Fitting a minibinder to a charged helical surface

A protein surface crowded with arginine and lysine poses an awkward chemical problem. Those side chains are comfortable in water, and a partner that covers them has to make up for the water it displaces, while also fitting the leucines, valines and tyrosines that lie between them. The site considered here, on a Complex 1 LYR protein domain-containing protein from Opisthokonta, is such a mixture, and the partner is a helical minibinder of 92 residues.

The target sequence is: MAGNKSQVLSLYRQFLRNASKFEDYNFRNYFLRKSRDEFKKHKDVSDPAEIANFIKSARQDLLVLKRQAEISQMYHFDKLVVEKLDRHHRT

The starting binder sequence is: MSEEERLRREAEREYRKIMKRAKRDQKMLAEDVREAREKGDKELEEVYKEDLRIFKRLYMPVLKKLARIAGIEEEVAEELREFEEEIDEVLQ

Backbone model:
């Protein structure tokens, strides 16, 4: 059983779920893409010390991401193109 | 040019921009799923499939709504159907 690999993948899932909570489409896609890129860069790393450092850093980044997503939900951006256009486009 | 017509054009422009990005992202995610599947790495394959499921859940409604607002639903219906089918095929 690869305990570090399972921890990395668990963190990846958590990043995906929290990034998907952003209300702003642009921020949401930015953080989803950033999360994918970071985990793909580390998916083939075999050095245990390097993996441990990544896990430690990722846990810290996850706390920041959770807070940013929470703030995003508090400051809903009402001027999304879709929302604005939906109000004006009625049949 | 009326305000409504200007807003329809803006929605079509956003649809095209987002669809182009979505196709690029879907291609990458599909490759990731297939690579993990080929290696027999079921844990990684499931994580990439979860990513693709989140992708589908977020992109498909936005694209469909933009197409409706832009008045191009009939024009892009096949494109949207084929795109969603491509995603679902990878998730099998």
């Amino acid at each position: 059983m690869a305990g570090n690999k399972s921890q990395v993948l668990s963190l990846y899932r958590q990043f995906l779920r929290n990034a998907s909570k952003f209300e702003d489409y642009n921020f949401r896609n930015y953080f989803l893409r950033k999360s994918r890129d970071e985990f793909k860069k580390h998916k083939d790393v075999s050095d245990p010390a390097e993996i441990a450092n990544f896990i430690k850093s990722a846990r810290q980044d996850l706390l920041v991401l959770k807070r940013q997503a929470e703030i995003s939900q508090m400051y809903h951006f009402d001027k999304l193109v879709v929302e604005k256009l939906d109000r004006h486009h009625r049949t | 040019m009326s305000e409504e017509e200007r807003l329809r054009r803006e929605a079509e422009r956003e649809y095209r921009k987002i669809m182009k990005r979505a196709k690029r992202d879907q291609k990458m995610l599909a490759e990731d799923v297939r690579e993990a599947r080929e290696k027999g790495d079921k844990e990684l394959e499931e994580v990439y499939k979860e990513d693709l499921r989140i992708f589908k859940r977020l992109y498909m409604p936005v694209l469909k709504k933009l197409a409706r607002i832009a008045g191009i639903e009939e024009e892009v219906a096949e494109e949207l159907r084929e795109f969603e089918e491509e995603i679902d095929e990878v998730l099998q």

All structures and effects here are computed rather than measured, with each outcome resting on how a prediction model rates the interface. Each candidate is made from the baseline, meaning the best design so far, and is compared with it. Edits always refer to binder residues.

L29W, in the binder's first helix, gives a poorer predicted binder. In the starting design, L29 rests against target R36, whose long side chain offers a hydrocarbon stretch below its charged tip. With tryptophan there, the model cannot place the binder reliably, so there are no new contacts to interpret. The large ring may simply not fit, and the baseline keeps its leucine.

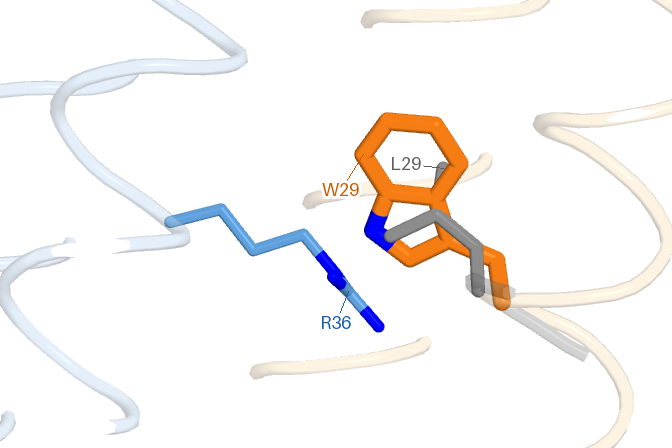
The L29W edit beside target R36, with the old side chain in gray, the new one in orange and the target residue in blue. Each close-up shows one of several predicted models, with close polar atoms joined by dashes; the description keeps to bonds found in a majority of the models.

Y59W, in the second helix, leaves predicted binding about the same. Binder Y59 lies against target Y25 and hydrogen bonds to target N29. Tryptophan touches both but lacks the hydrogen bond, and some packing elsewhere disappears, including that of binder I18 on target Y25. A larger aromatic ring seems to offer no net advantage here, so the edit is not kept.

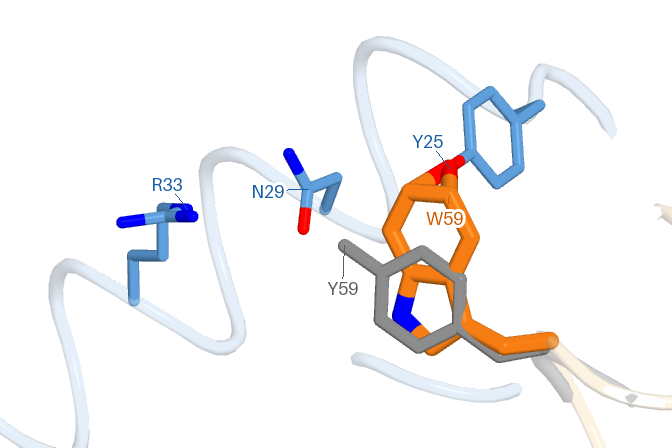
The Y59W edit with target Y25, N29 and R33.

With L44W, near the start of the second helix, the candidate is a far better predicted binder. The leucine only grazes target L9, whereas tryptophan reaches across target V8, L9, Y12 and K43. Its neighbours also gain contacts: binder E43 forms a salt bridge with target K5, and binder Y48 settles against target K43. The likely explanation is that the broad ring covers a largely nonpolar patch that leucine cannot span, outweighing the loss of packing on target H88 and H89. This candidate becomes the baseline.

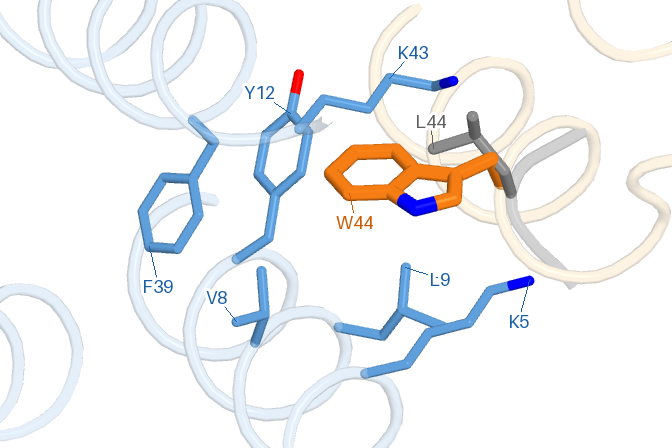
The L44W edit with target K5, V8, L9, Y12, F39 and K43.

R21P, in the first helix, yields a better predicted binder. Binder R21 sits against target R33, bringing positive charges close together. Proline hardly reaches R33, and binder D25 now packs against that arginine, although binder I54 and V62 lose some contacts. Relief of charge repulsion is a plausible cause. Proline usually strains a helix, and no other replacement is tested here, so the result does not show that proline itself is needed. R21P is carried forward with L44W.

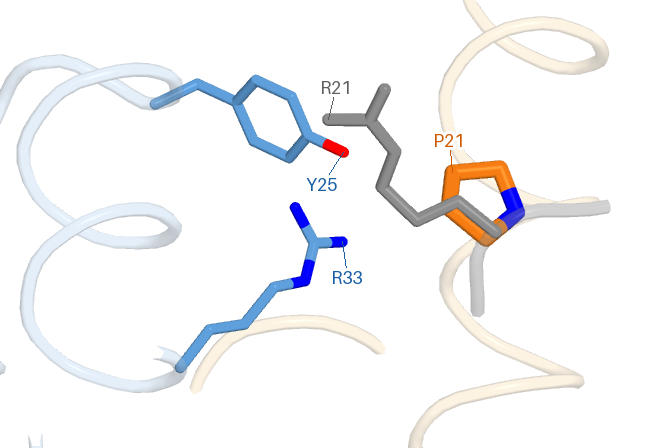
The R21P edit with target Y25 and R33.

The V47Y candidate, edited in the second helix, is a far poorer predicted binder. Binder V47 nestles among target L9, Y12 and R13, and the tyrosine version produces no trustworthy arrangement of the complex. A space that suits a compact, branched side chain probably has too little room for a phenol ring, even though tryptophan fits just one helical turn away. Valine stays.

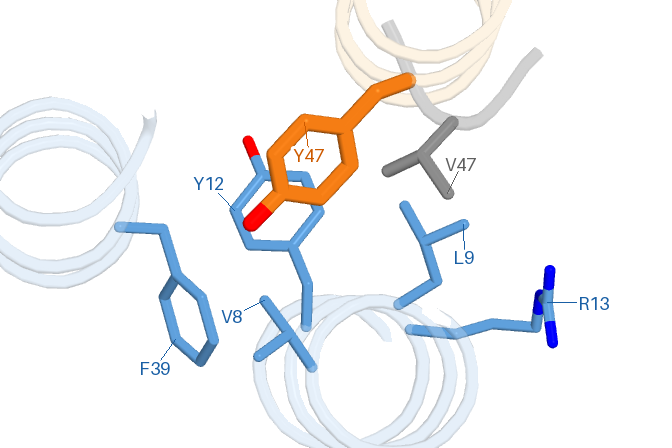
The V47Y edit with target V8, L9, Y12, R13 and F39.

I54T, midway along the second helix, makes a comparable predicted binder. Isoleucine contacts target L16, while the smaller, more polar threonine only brushes target S20. That hydrophobic contact apparently contributes little, a reminder that a residue can touch the target without carrying much of the interface. The baseline is unchanged.

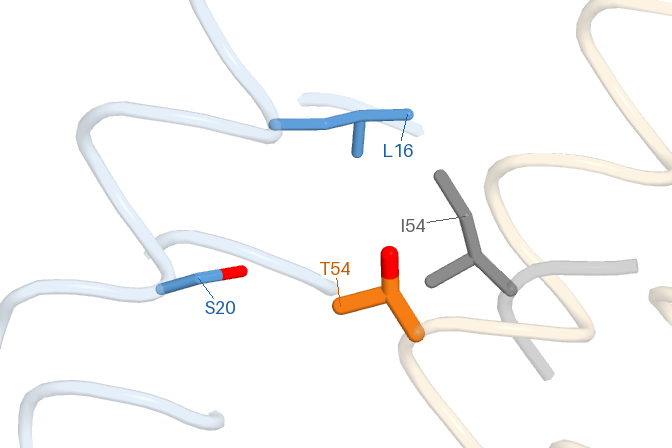
The I54T edit with target L16 and S20.

E43R reverses a charge at the start of the second helix, and the result is a far poorer predicted binder. Binder E43 lies against target K5 and L9 and forms a salt bridge with K5. Arginine keeps the L9 contact and hydrogen bonds to target S6, but cannot pair with the lysine. The new hydrogen bond appears to be poor compensation for losing a salt bridge and adding positive charge beside a basic surface. The baseline retains glutamate.

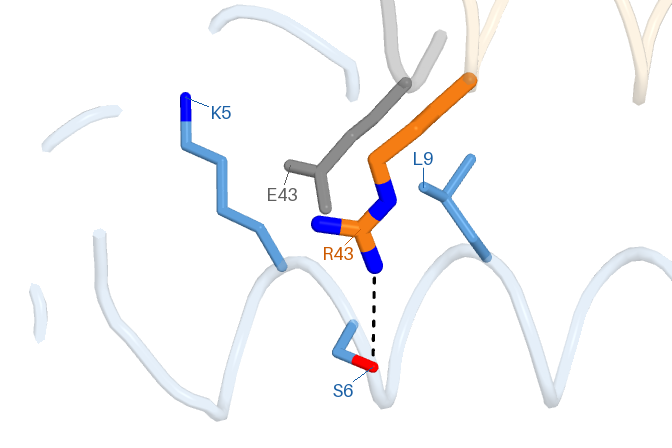
The E43R edit with target K5, S6 and L9.

Further along the same helix, L58R produces a poorer predicted binder. Leucine fits against target S20 and R28. Arginine still touches R28, but now sets a like charge beside it and no longer packs against S20. Binder E43 also loses its packing on target K5. Repulsion is the likeliest reading, since leucine can lie along an arginine without that electrostatic cost. The edit is dropped.

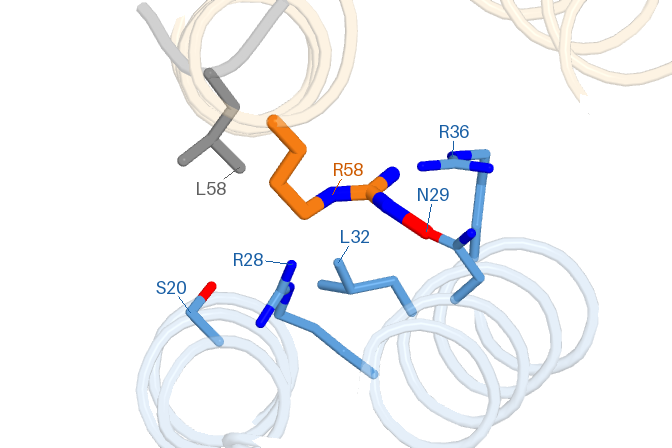
The L58R edit with target S20, R28, N29, L32 and R36.

R24L, in the first helix, has essentially no effect on predicted binding. Neither the arginine nor the leucine makes a persistent contact with the target. Removing a positive charge therefore does not help automatically, and probably matters mainly where that charge comes close to another. The baseline keeps R24.

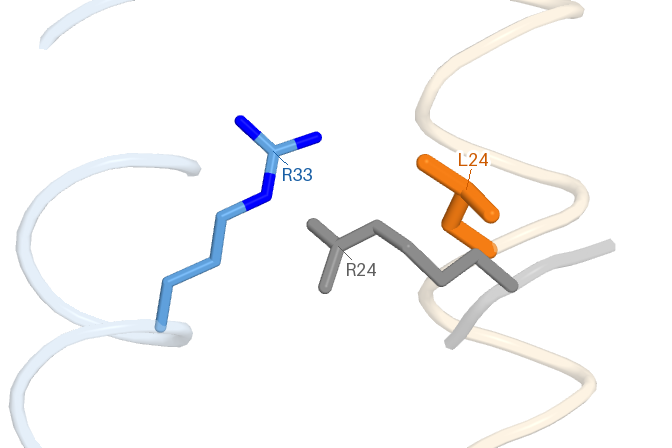
The R24L edit with target R33.

After I18Y, also in the first helix, the design is a similar predicted binder. Both isoleucine and tyrosine lean on target Y25, and elsewhere binder I69 picks up a contact with target V82. Either side chain seems to supply enough surface for this contact, and the edit is not adopted.

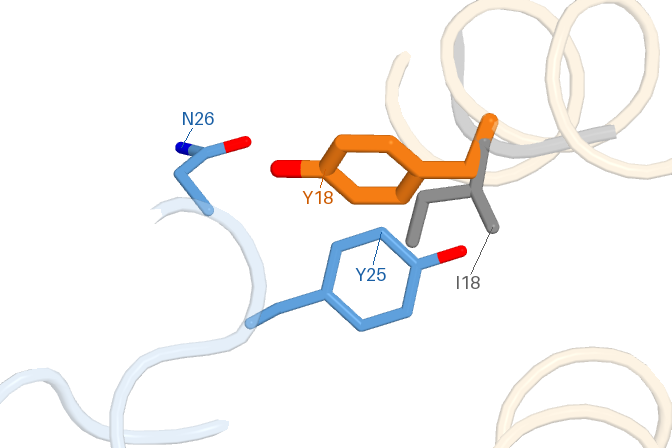
The I18Y edit with target Y25 and N26, shown with the old binder laid onto the new pose.

W44T makes the design a far poorer predicted binder. Where tryptophan spans target V8, L9, Y12 and K43, threonine only skims target K5 and L9. The contacts that arrived with tryptophan also go: binder E43 loses its salt bridge to target K5, and binder Y48 leaves target K43. New interactions elsewhere, including a salt bridge from binder E35 to target K43, do not make up the difference. This suggests that the ring both covers its own patch and helps position its neighbours. W44 remains.

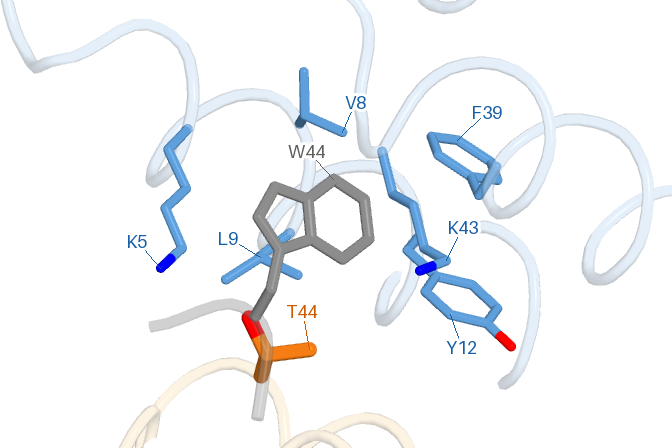
The W44T edit with target K5, V8, L9, Y12, F39 and K43.

The candidate carrying D25Y, in the first helix, is a poorer predicted binder. Binder D25 forms a salt bridge with target R33. The tyrosine instead lies against target L32 and R33 and hydrogen bonds to the backbone of L32. Nearby contacts rearrange as well: binder L29 loses its packing on target R36 and binder D51 its salt bridge to it, while binder D32 and E35 gain salt bridges to target R36 and K40, respectively. The original pairings seem to be worth more than their replacements, and aspartate is retained.

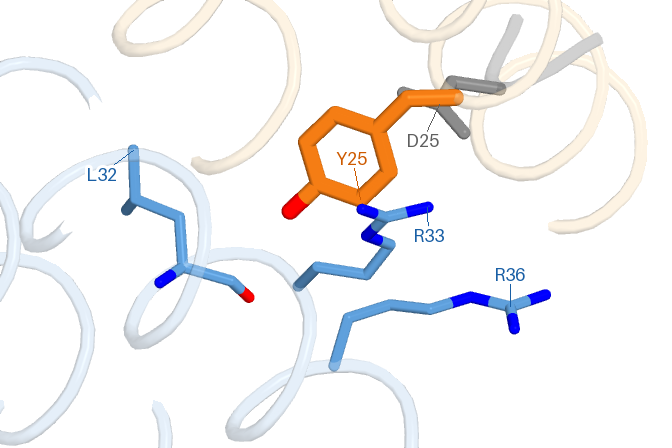
The D25Y edit with target L32, R33 and R36.

R24D gives a predicted binder on a par with the baseline. Aspartate, like arginine and leucine at this position, finds no lasting partner on the target. Even a full charge reversal makes little difference, which suggests that an acidic residue must be well placed to help against this basic surface. The edit is not carried forward.

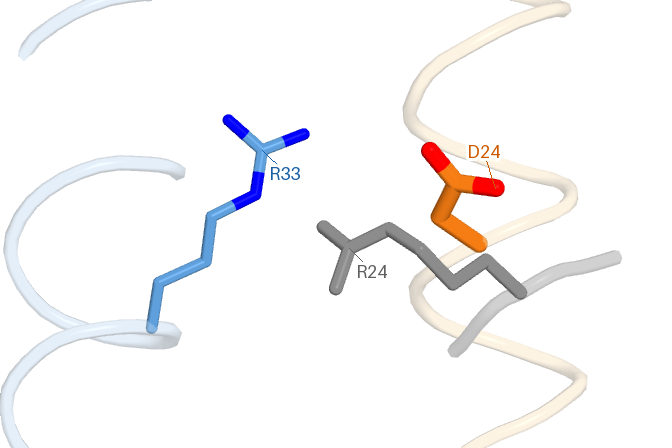
The R24D edit with target R33.

Y48S, in the second helix, results in a far poorer predicted binder. Binder Y48 rests on target Y12 and K43, and serine keeps no stable contact with the target. Binder W44 gains a contact with target F39, but this does not rescue the candidate. Binder positions 44 and 48 are one turn apart, and their rings probably form a joint packing surface that serine is too short to complete. Tyrosine stays.

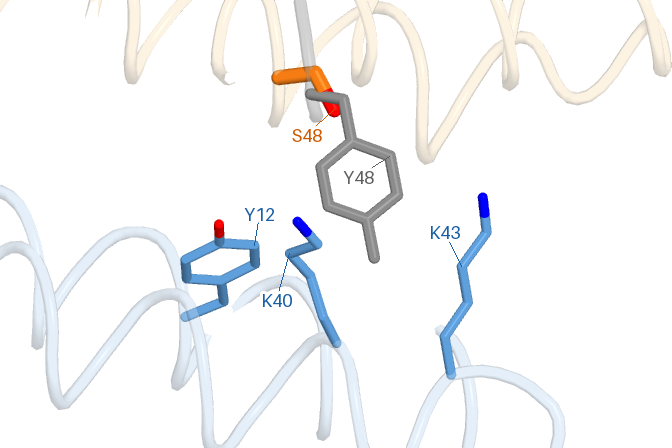
The Y48S edit with target Y12, K40 and K43.

With W44M, the design is a far poorer predicted binder. Methionine reaches target L9 and F39 but gives up tryptophan's contacts with target V8, Y12 and K43, and the salt bridge from binder E43 to target K5 is lost again. Leucine, threonine and methionine all fall well short of tryptophan here. Hydrophobic character alone therefore seems insufficient, and the breadth of the flat ring is the likely distinction. The baseline keeps W44.

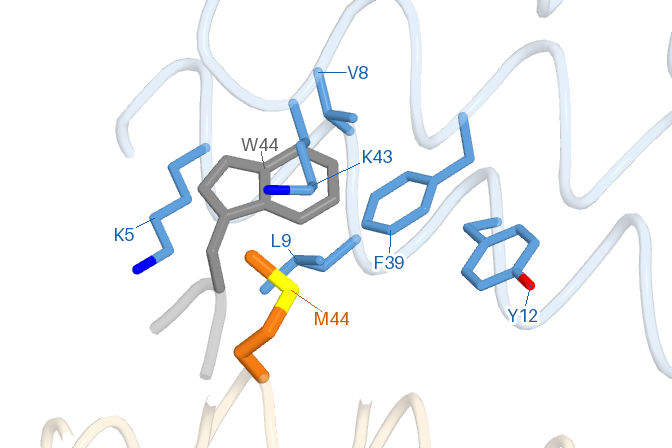
The W44M edit with target K5, V8, L9, Y12, F39 and K43.

L29E gives a far poorer predicted binder. Glutamate preserves leucine's contact with target R36 and adds a salt bridge to it. Elsewhere, binder D25 loses its packing on target R33 and binder W44 gains target F39. These contacts do not explain so large a drop. One possibility is that partly burying a carboxylate costs more than the salt bridge returns. Taken with L29W, the result points to a preference for a medium-sized nonpolar side chain, and leucine remains.

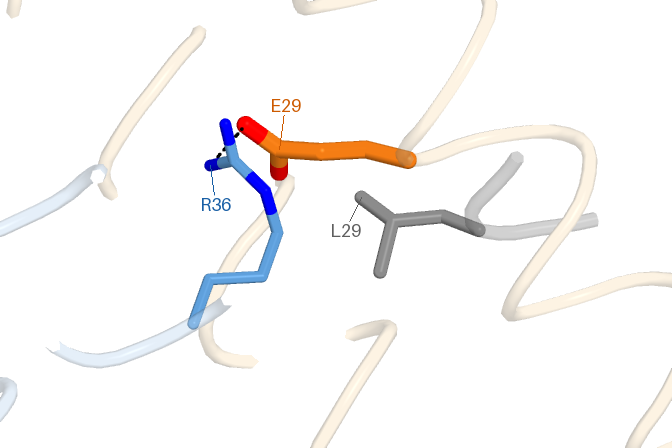
The L29E edit with target R36.

D51E lengthens a side chain in the second helix by one carbon, and the candidate is a far poorer predicted binder. Both acids hydrogen bond to target Y12, lie against target L16 and R36, and form a salt bridge with R36, so their own contacts do not account for the outcome. The visible losses are in the first helix, where binder D25 and L29 stop packing against target R33 and R36, respectively. The longer side chain may keep its partners only by disturbing the surrounding fit. The baseline holds on to D51.

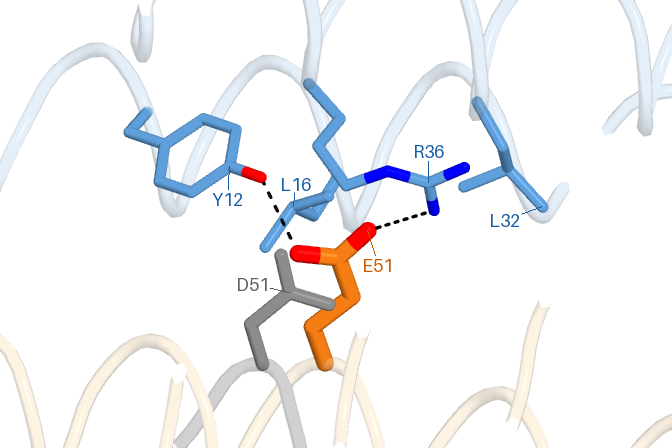
The D51E edit with target Y12, L16, L32 and R36.

D32E, the same substitution in the first helix, yields a roughly equivalent predicted binder. Binder D32 packs against target K40 and pairs with its charge. Glutamate does the same and also pairs with target K43, while binder K39 gains a salt bridge to target D44. The extra pairs bring no clear benefit, perhaps because flexible charged groups are nearly as well satisfied by water. D32 is left in place.

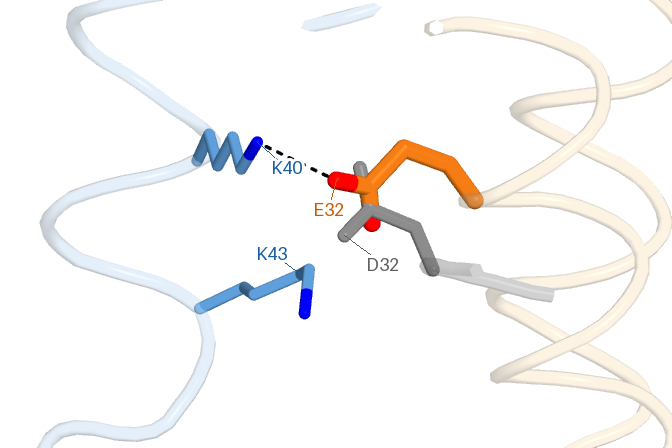
The D32E edit with target K40 and K43.

Y59E, in the second helix, produces a better predicted binder. Like tyrosine, glutamate lies against target Y25 and hydrogen bonds to target N29, but it adds a hydrogen bond to Y25. Binder V62 also comes into contact with target Y25, while binder E43 loses its packing on target K5 but keeps the salt bridge. Since tryptophan brings no gain at this position, the improvement plausibly comes from hydrogen bonding, perhaps helped by a negative charge in a basic neighbourhood. This candidate becomes the baseline.

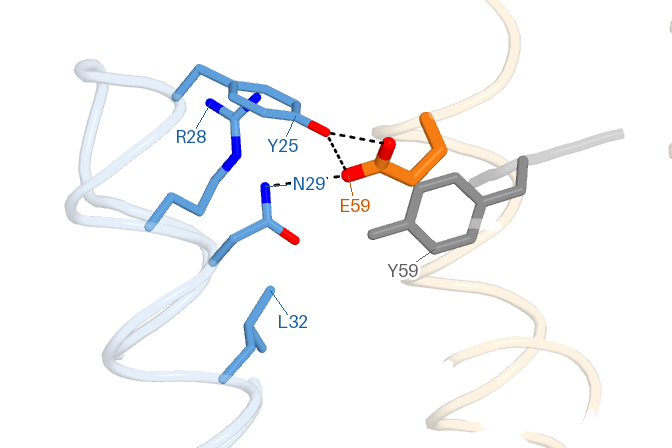
The Y59E edit with target Y25, R28, N29 and L32.

The best design overall is R21P+L44W+Y59E. It is a far better predicted binder than the starting design, and its interface is modelled with confidence.

Its sequence is: MSEEERLRREAEREYRKIMKPAKRDQKMLAEDVREAREKGDKEWEEVYKEDLRIFKRLEMPVLKKLARIAGIEEEVAEELREFEEEIDEVLQ

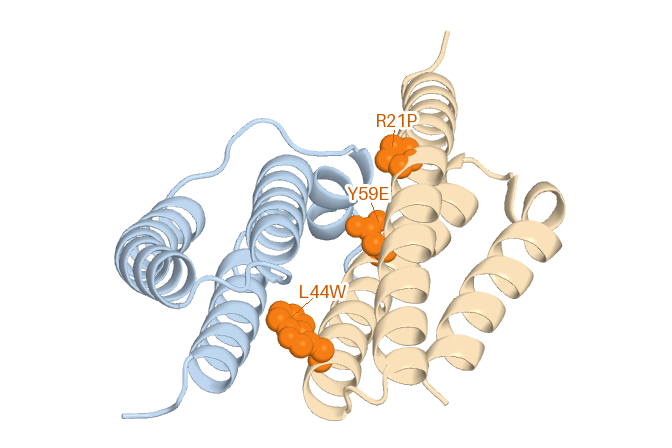
The whole final complex, with the target in pale blue, the binder in pale orange and the side chains changed by R21P+L44W+Y59E as orange spheres.

Against this target, the predictions favor a binder whose second helix fits closely around target L9, Y12 and K43. That means a broad aromatic ring at binder position 44, a compact nonpolar side chain at 47 and a large one such as tyrosine at 48. They also favor acids in particular places: binder E43 beside target K5, binder D25 beside target R33, the short binder D51 between target Y12 and R36, and binder E59 within hydrogen-bonding reach of target Y25 and N29. At binder positions 29 and 58, which lie against target arginines, leucine does best among the residues tried. Binder positions 18, 24, 32 and 54 tolerate the replacements tested.

The predictions disfavor positive charge at binder positions 21, 43 and 58, bulky rings at 25, 29 and 47, smaller side chains at 44 and 48, and a longer acid at 51. Nor do they reward every added salt bridge, as binder positions 29 and 32 show. On this surface, they favor complementary charge where the side chain carrying it also suits the local packing.